The helical face of this FrmR-family DNA-binding transcriptional regulator posed a mixed chemical problem. Its arginines and lysines are costly to bury without polar partners, while its glycines and alanines offer little side chain to hold. The binder, a nanobody, had to accommodate both.

Target sequence: MSEENIEECPYCSGKHKERDDTEKKDLMNRLKRIEGQVRGVEGMLESGAYCTDILMQVSAITSALNSFNKVLLGNHLKTCVAENIRSGNDEVIDELVGTLQKLMK

Starting nanobody: QWQLVESGGGLVQAGGSLRLSCTASGFTISIYNMGWYRQTAGNEREWVAFIFIGNGIVYADSVKGRFTISRDNAKNTVYLQMNSLKPEDTAVYYCAADRNGDLDDPDYWGQGTPVTVSS

Predicted starting complex, target first:
């Protein structure tokens, strides 16, 4: 019986830790800064900013998103992946490899 | 010669207000992302507010709703209006400018202006 209740995600419920709040705060702050920078690009378009100036800001946003991904992945490796390997759940490695292969295209 | 000079810091009672100013010389702030950071003793600098090229704005959660960042390109000055100040806001406040979008490593820093909020 599949349930659509977000409150009980099977993959998330056993993995919540005290660090999730601190990690979440850092990642949310990164996203908030990226959001502000995107709004800056909207303002640049509205004011008729030069194309290459806009492209440079979009490049900066891309770099910020990549940095966010690196932090997110690093935290996942140090917590979820490490704990599953210590518990003998090696299939977490196959899942990670599959995800990375999709992202590297 | 590039400079960022902060002013407007000082001692204020909790619940009070201060307006910090940061005037740039040697470059034009309109083509820079501008931000305010603060630092307490023994801790790393933390960002407080940014105003991006194109005037996108972001605040740290701890100051949202109380602080307002703005810029006046004609005066080459960035402001931080700080309202409803708390003792936790006590810090040295730094202005920073960044052109390449690396907000963790800005191109220019000011010398800082101390703010003390007494209870």
């Amino acid at each position: 019986m599949s349930e659509e209740n977000i409150e009980e995600c099977p993959y998330c419920s056993g993995k919540h830790k005290e660090r999730d709040d601190t990690e979440k705060k850092d990642l949310m702050n990164r996203l908030k800064r990226i959001e502000g920078q995107v709004r800056g690009v909207e303002g640049m378009l509205e004011s008729g900013a030069y194309c290459t100036d806009i492209l440079m800001q979009v490049s900066a946003i891309t770099s910020a998103l990549n940095s966010f991904n690196k932090v997110l992945l690093g935290n996942h490796l140090k917590t979820c992946v490490a704990e599953n390997i210590r518990s003998g759940n090696d299939e977490v490695i196959d899942e990670l490899v599959g995800t990375l292969q999709k992202l590297m295209k | 010669q590039w400079q960022l000079v902060e002013s407007g810091g000082g001692l204020v009672q909790a619940g009070g207000s201060l307006r910090l100013s940061c005037t740039a010389s040697g470059f034009t702030i309109s083509i820079y992302n501008m931000g305010w950071y603060r630092q307490t003793a023994g801790n790393e600098r933390e960002w407080v507010a940014f105003i991006f090229i194109g005037n996108g704005i972001v605040y740290a959660d701890s100051v949202k709703g109380r602080f307002t960042i703005s810029r006046d390109n004609a005066k080459n000055t960035v402001y931080l209006q700080m309202n409803s100040l708390k003792p936790e806001d006590t810090a040295v406040y730094y202005c920073a400018a960044d052109r390449n979008g690396d907000l963790d490593d800005p191109d220019y820093w000011g010398q800082g202006t101390p703010v003390t909020v007494s209870s």

All structures and outcomes here were computed, not measured. Numbering runs sequentially along each chain, without antibody conventions. Each design was made from, and compared with, the best so far, called the reference. Substitutions are always in the binder.

## Design 1: G56Q/I57Q

In CDR2, G56 and I57 both grazed target G36 and R39, with G56 also reaching target G40. With G56Q/I57Q, the predicted grip loosened. No reliable pose emerged, but two glutamines may have been too bulky so near the helix.

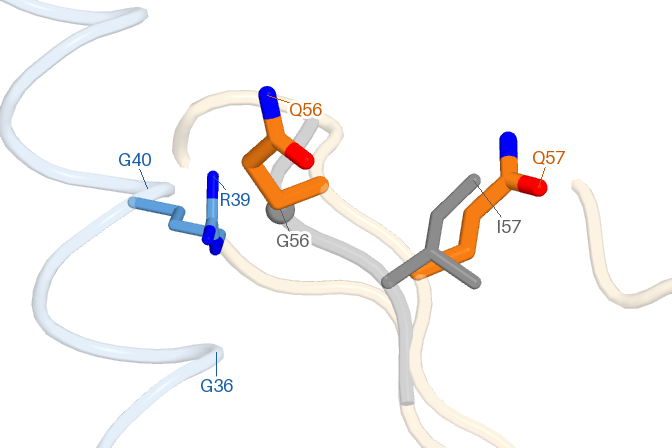
G56Q/I57Q beside target G36, R39 and G40, with old side chains gray, new ones orange and target residues blue. These views use one predicted model apiece and draw its polar contacts as dashes; some don't hold up in repeat predictions, and the text doesn't count them.

## Design 2: I57T/G101P

I57T/G101P changed I57 again, along with a CDR3 glycine that brushed target Q37 and A60. In the modelled complex, the variant bound less favorably than the reference. P101 packed against target A60, while T57 only grazed target G36. Proline may have constrained the loop at a cost its packing could not repay.

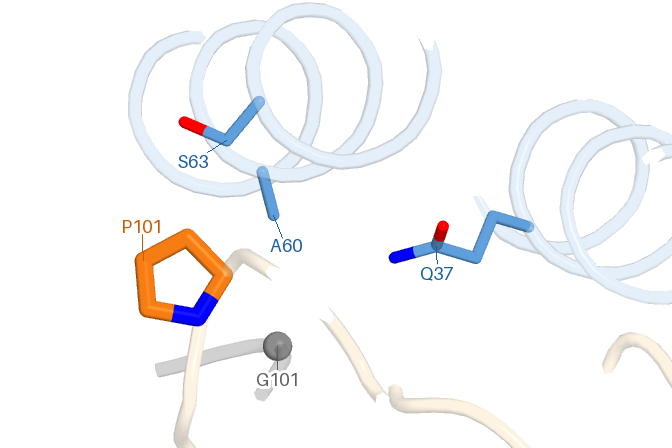
G101P with target Q37, A60 and S63.

## Design 3: R99D/N100S

In CDR3, R99 lightly touched target Q57, and N100 target A60. R99D/N100S probably impaired binding, according to the prediction. D99 held no lasting contact, and S100 merely skimmed target A60 and S63. Such faint contacts did not explain the loss.

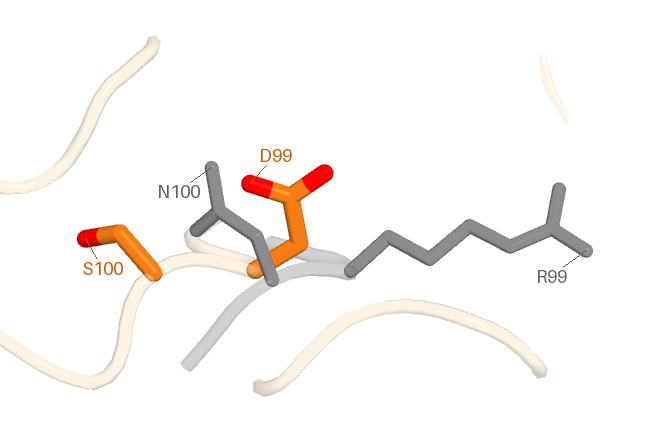
R99D/N100S, with no target residue near enough to draw.

## Design 4: N33H/F52D

N33H/F52D replaced a CDR1 asparagine that grazed target Q37 and Q57, and a CDR2 ring lying on target G36 and Q37. With this pair included, the binder was expected to underperform the reference. Its pose was uncertain. Aspartate was plausibly a poor substitute for a ring covering a helical glycine, though histidine may have contributed.

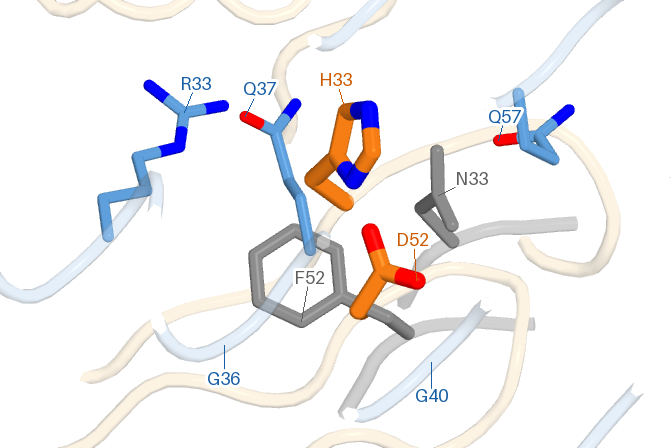
N33H/F52D with target R33, G36, Q37, G40 and Q57.

## Design 5: N33L/D104E

N33L/D104E made the same asparagine nonpolar and lengthened the CDR3 aspartate that formed a salt bridge with target R33. Relative to the reference, predicted binding deteriorated, and no dependable pose remained. Since the charge was conserved, the acid's longer reach or the lost amide could have been responsible.

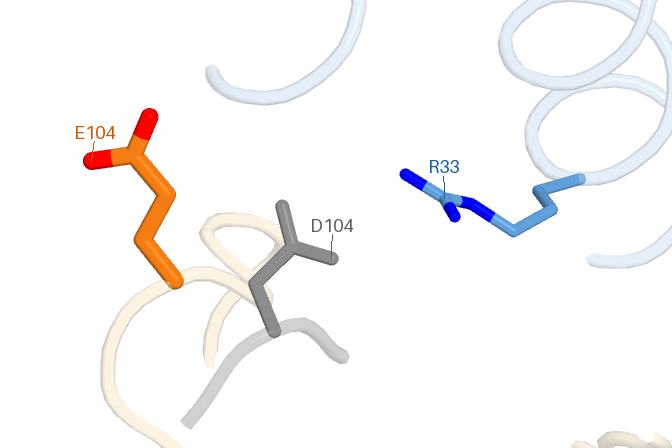
D104E with target R33.

## Design 6: N33L/G56N

N33L/G56N altered two light contacts, those of binder N33 with target Q37 and Q57, and of G56 with target G36, R39 and G40. The computed grip loosened sharply, leaving no clear pose. Leucine may have suited the glutamines poorly, while asparagine may have crowded the CDR2 turn.

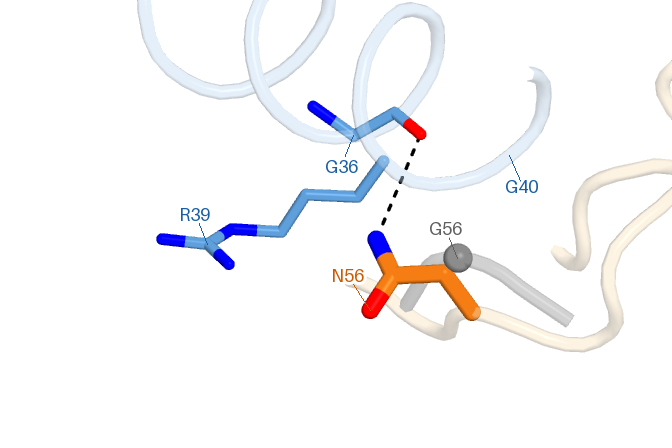
G56N with target G36, R39 and G40.

## Design 7: V58D/N100E

V58 rested against target K32 and R33, and N100 brushed target A60. The V58D/N100E variant was modelled to bind far less favorably than the reference and could not be placed reliably. Basic neighbors did not guarantee a welcome for acids, perhaps because valine had been using their hydrocarbon stems.

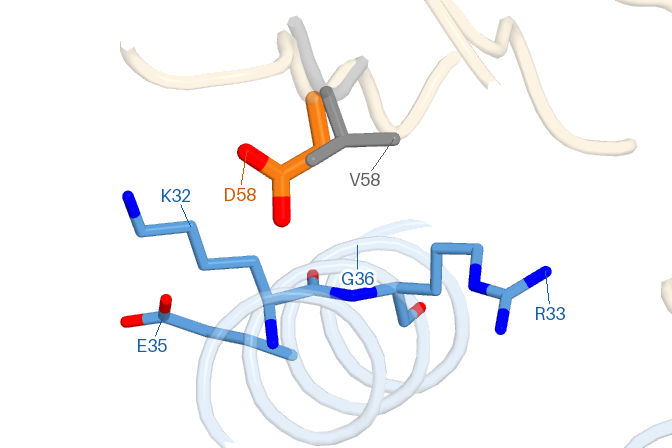
V58D with target K32, R33, E35 and G36.

## Design 8: G54K/D104R

G54 in CDR2 skimmed target R39, G40, G43 and M44, while D104 paired with target R33. G54K/D104R was predicted to impair binding severely. Without a trustworthy pose, crowding at position 54 and repulsion from the basic surface were both plausible causes.

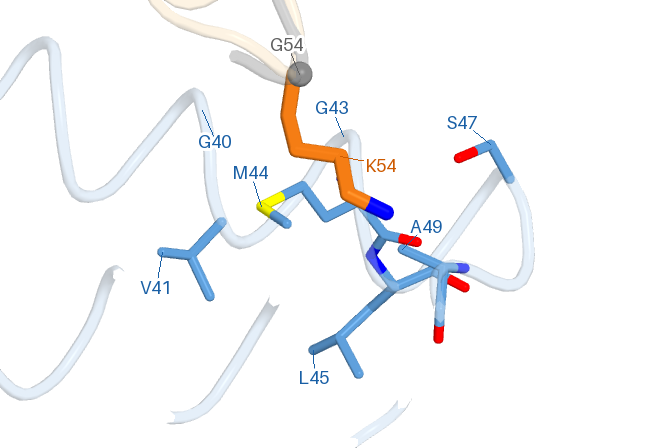
G54K laid onto the earlier pose, near target G40, V41, G43 and M44.

## Design 9: T28S/I29F

T28S/I29F changed two CDR1 residues that had no persistent contact with the target. With both included, the binder was expected to outbind the reference, and it became the new reference. Neither new residue held a contact either, so the interface offered no direct explanation; an effect on loop shape was possible.

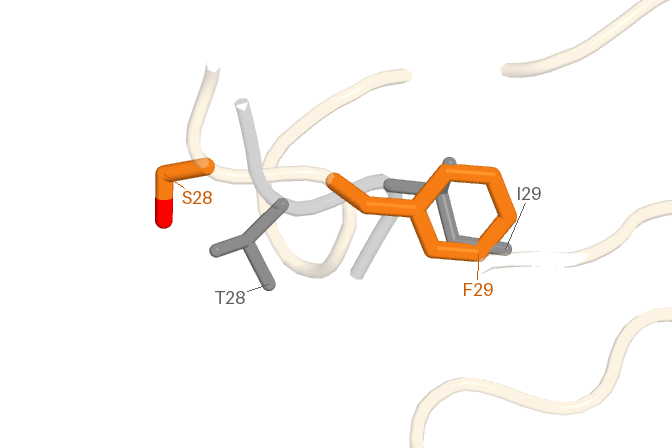
T28S/I29F with the old binder laid onto the new pose and no target residue near enough to draw.

## Design 10: I53N/G54S

I53 packed against target M44 and Q57, next to G54 and its light contacts along the helix. For I53N/G54S, predicted binding deteriorated greatly relative to the reference, and the pose was unresolved. Losing a hydrophobic partner for methionine, filling the space beside glycine, or both could have done this.

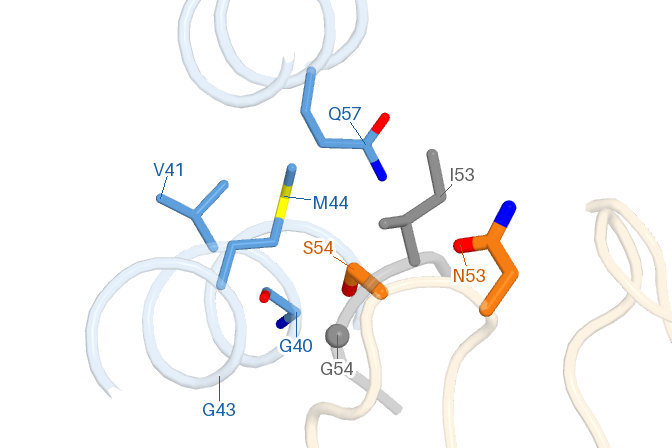
I53N/G54S with target G40, V41, G43, M44 and Q57.

## Design 11: I53R/G56Y

I53R/G56Y replaced that same isoleucine and the glycine grazing target G36, R39 and G40. The modelled grip loosened drastically, with no convincing pose. Two large side chains may have kept CDR2 from approaching the helix.

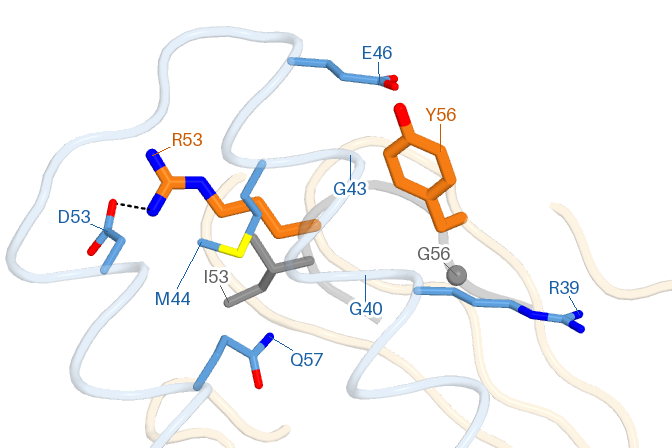
I53R/G56Y near target R39, G40, G43, M44 and Q57.

## Design 12: F50Y/L103W

F50 in CDR2 and L103 in CDR3 both leaned on target R33. In the computed complex, the F50Y/L103W variant bound about as favorably as the reference, and it was not carried forward. Both rings packed against that arginine, and W103 also reached target I34, Q37 and A64. Binder D104 lost its salt bridge, however, which may have offset the added packing.

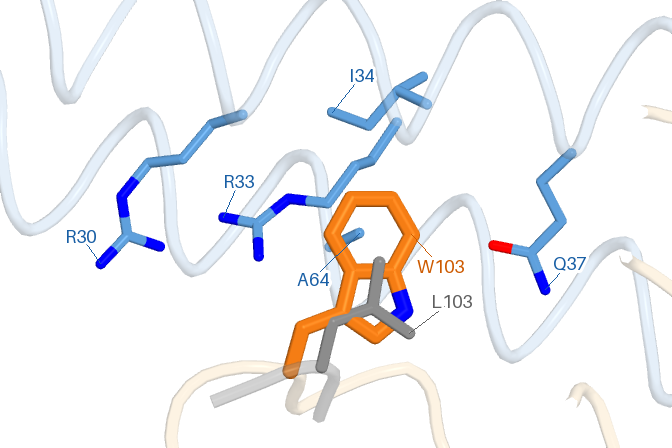
L103W with target R30, R33, I34, Q37 and A64.

## Design 13: G54Q/G101V

G54 still skimmed target R39, G40, G43 and M44, and G101 now brushed target A60 and A64. G54Q/G101V was predicted to impair binding greatly. No firm pose was found; either glycine may have provided clearance or a backbone shape that larger residues could not.

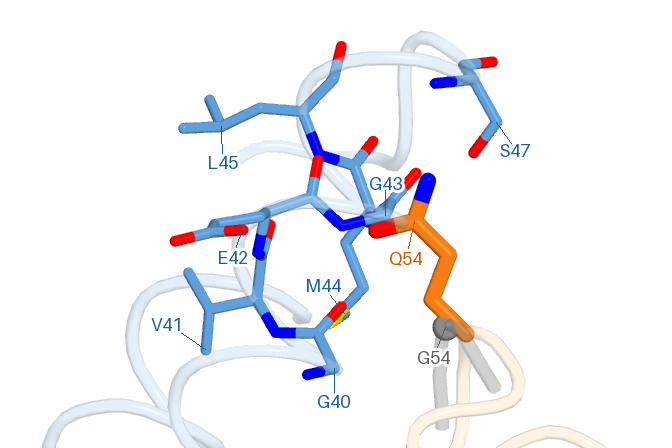
G54Q laid onto the earlier pose, near target G40, V41, G43 and M44.

## Design 14: N33S/F52L

Binder N33 now hydrogen-bonded to target Q57, and F52 covered target R33, G36 and Q37. Carrying N33S/F52L, the binder was expected to fall far short of the reference. The pose was uncertain, but serine may have been too short for the bond, and leucine lacked the ring's flat face.

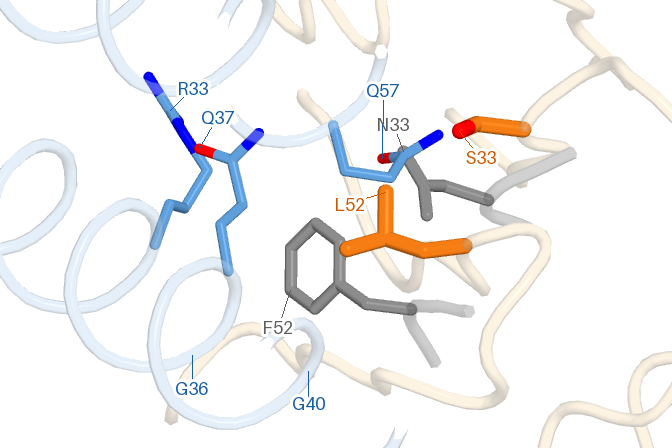
N33S/F52L with target R33, G36, Q37, G40 and Q57.

## Design 15: F50W/G54A

F50W/G54A enlarged the ring on target R33 and added a methyl to the glycine facing target G40 and G43. Relative to the reference, computed binding deteriorated. W50 kept its arginine contact and A54 packed against target G43 and M44, so the contacts showed no obvious defect. Even a methyl may have strained this close approach, although tryptophan could equally have been the cause.

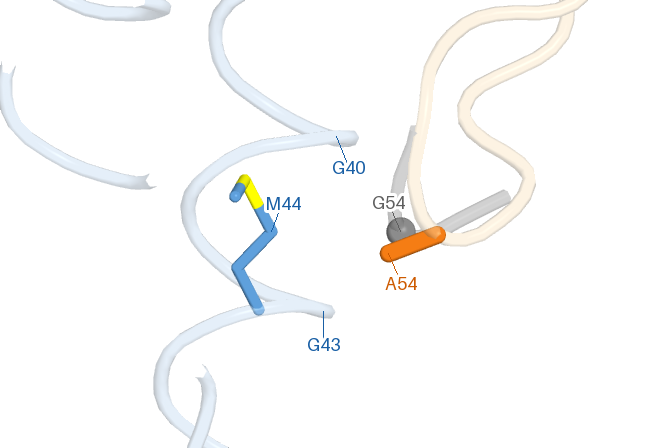
G54A with target G40, G43 and M44.

## Design 16: F52Y/I57L

F52 lay across target R33, G36 and Q37, while I57 no longer held a stable contact. With F52Y/I57L, the predicted grip tightened, and this became the reference.

Y52 kept the packing and added a hydrogen bond to the backbone of target R33, and the L57 backbone bonded to target R39. Target R33 also gained hydrogen bonds with framework Y37 and the L103 backbone, while losing its F50 packing and D104 salt bridge. L103 additionally packed against target R30. The new bonds probably outweighed the losses, though neither substitution could be credited alone.

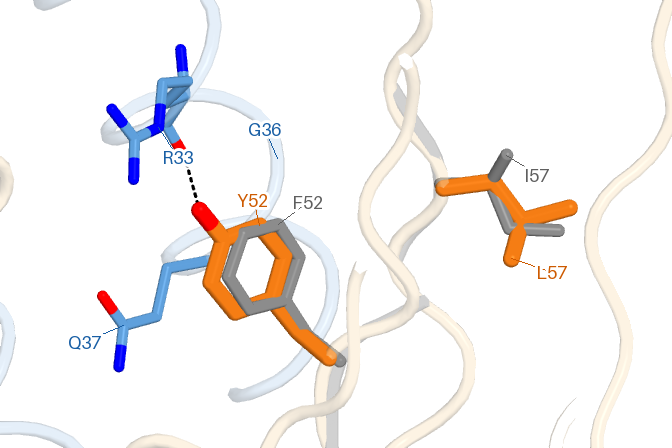
F52Y/I57L with target R33, G36 and Q37.

## Design 17: F50D/L103Y

F50 now only grazed target R33, whereas L103 packed against target R30, R33, A64 and S67 besides making its backbone bond. By the prediction, F50D/L103Y probably improved binding, and it became the reference.

D50 formed a salt bridge with target R33. Y103 packed against target R30, R33, I34 and A64, and hydrogen-bonded to target Q37 and the I34 backbone. The old backbone bond disappeared, as did R99 packing with target M56 and hydrogen bonds from G101 to target A64 and D104 to target S67. An acid replacing an underused ring, together with a tyrosine that both packed and bonded, apparently more than compensated.

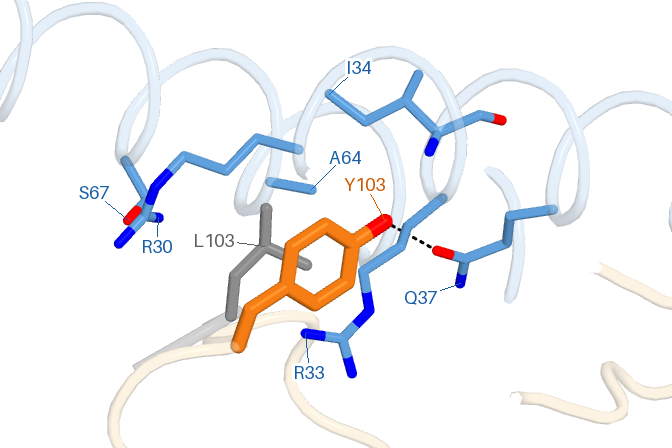
L103Y with target R30, R33, I34, Q37, A64 and S67.

## Design 18: I53Q/V58D

I53 sat against target M44 and Q57, and V58 against target K32 and R33. With I53Q/V58D included, the binder was expected to underperform the reference. Q53 retained both neighbors, and D58 formed a salt bridge with target R39 but lay near target E35. That repulsion and reduced hydrophobic packing likely cost more than the bridge returned.

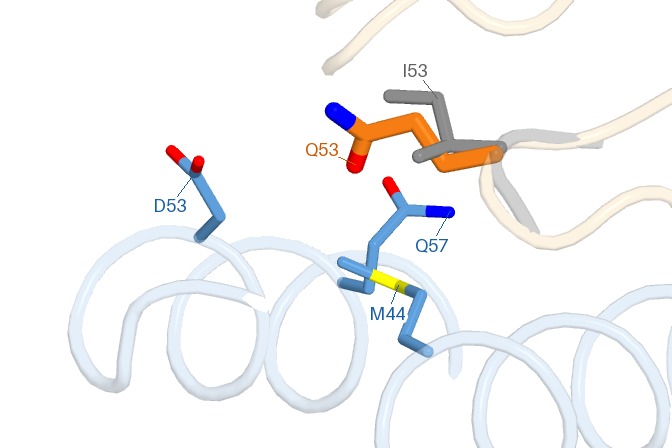
I53Q with target M44, D53 and Q57.

## Design 19: N33L/D104Q

Binder N33 hydrogen-bonded to target Q57, and D104 now formed a salt bridge with target R30. For N33L/D104Q, predicted binding deteriorated steeply. Neither replacement held a contact. Y52 also lost its packing with target R33, Y103 its packing with target I34, and N100 its backbone bond to target S63. Removing two polar anchors together seemed to unsettle the wider interface.

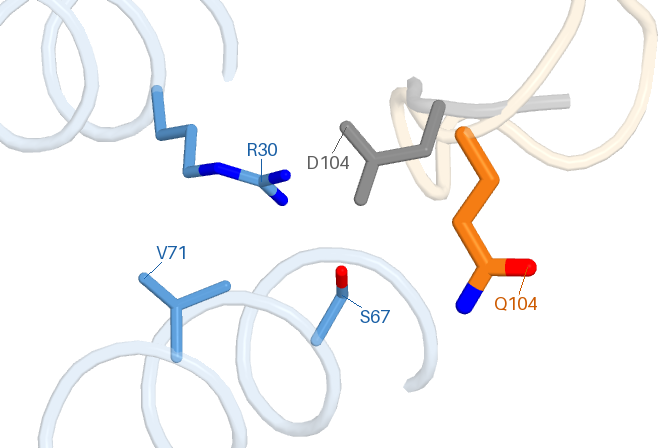
D104Q with target R30, S67 and V71.

## The final design and what the target wants

Design 17 was the best overall, carrying T28S/I29F/F50D/F52Y/I57L/L103Y. It was predicted to bind far better than the starting nanobody, with a confidently modelled interface.

Final sequence: QWQLVESGGGLVQAGGSLRLSCTASGFSFSIYNMGWYRQTAGNEREWVADIYIGNGLVYADSVKGRFTISRDNAKNTVYLQMNSLKPEDTAVYYCAADRNGDYDDPDYWGQGTPVTVSS

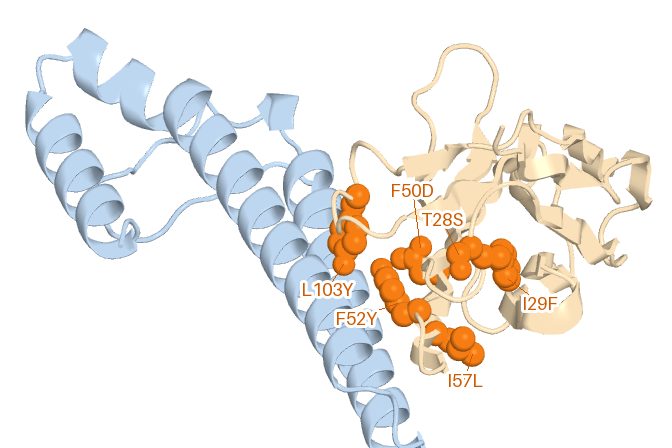
The final complex, with the target pale blue, the binder pale orange and side chains that differ from the start as orange spheres.

The predictions favored surrounding target R33 with both polar partners and packing: an acid at binder position 50, tyrosines at 37, 52 and 103, and the nonpolar surfaces of W47 and V58. Around that center, they favored hydrophobic I53 against target M44, the binder's N33 amide against target Q57, and acids D61 and D104 opposite target K32 and R30, respectively. The backbones of L57 and N100 added bonds to target R39 and S63. S28 and F29 were worth keeping, though they made no lasting contact.

Because substitutions came in pairs, individual preferences remain inferences. Still, every design that enlarged binder G54, G56 or G101, replaced N33 or D104, removed the ring at 52, or made I53 or V58 polar fared worse. The predictions favored keeping those glycines small and placing charge where it meets a partner without sacrificing good hydrophobic packing.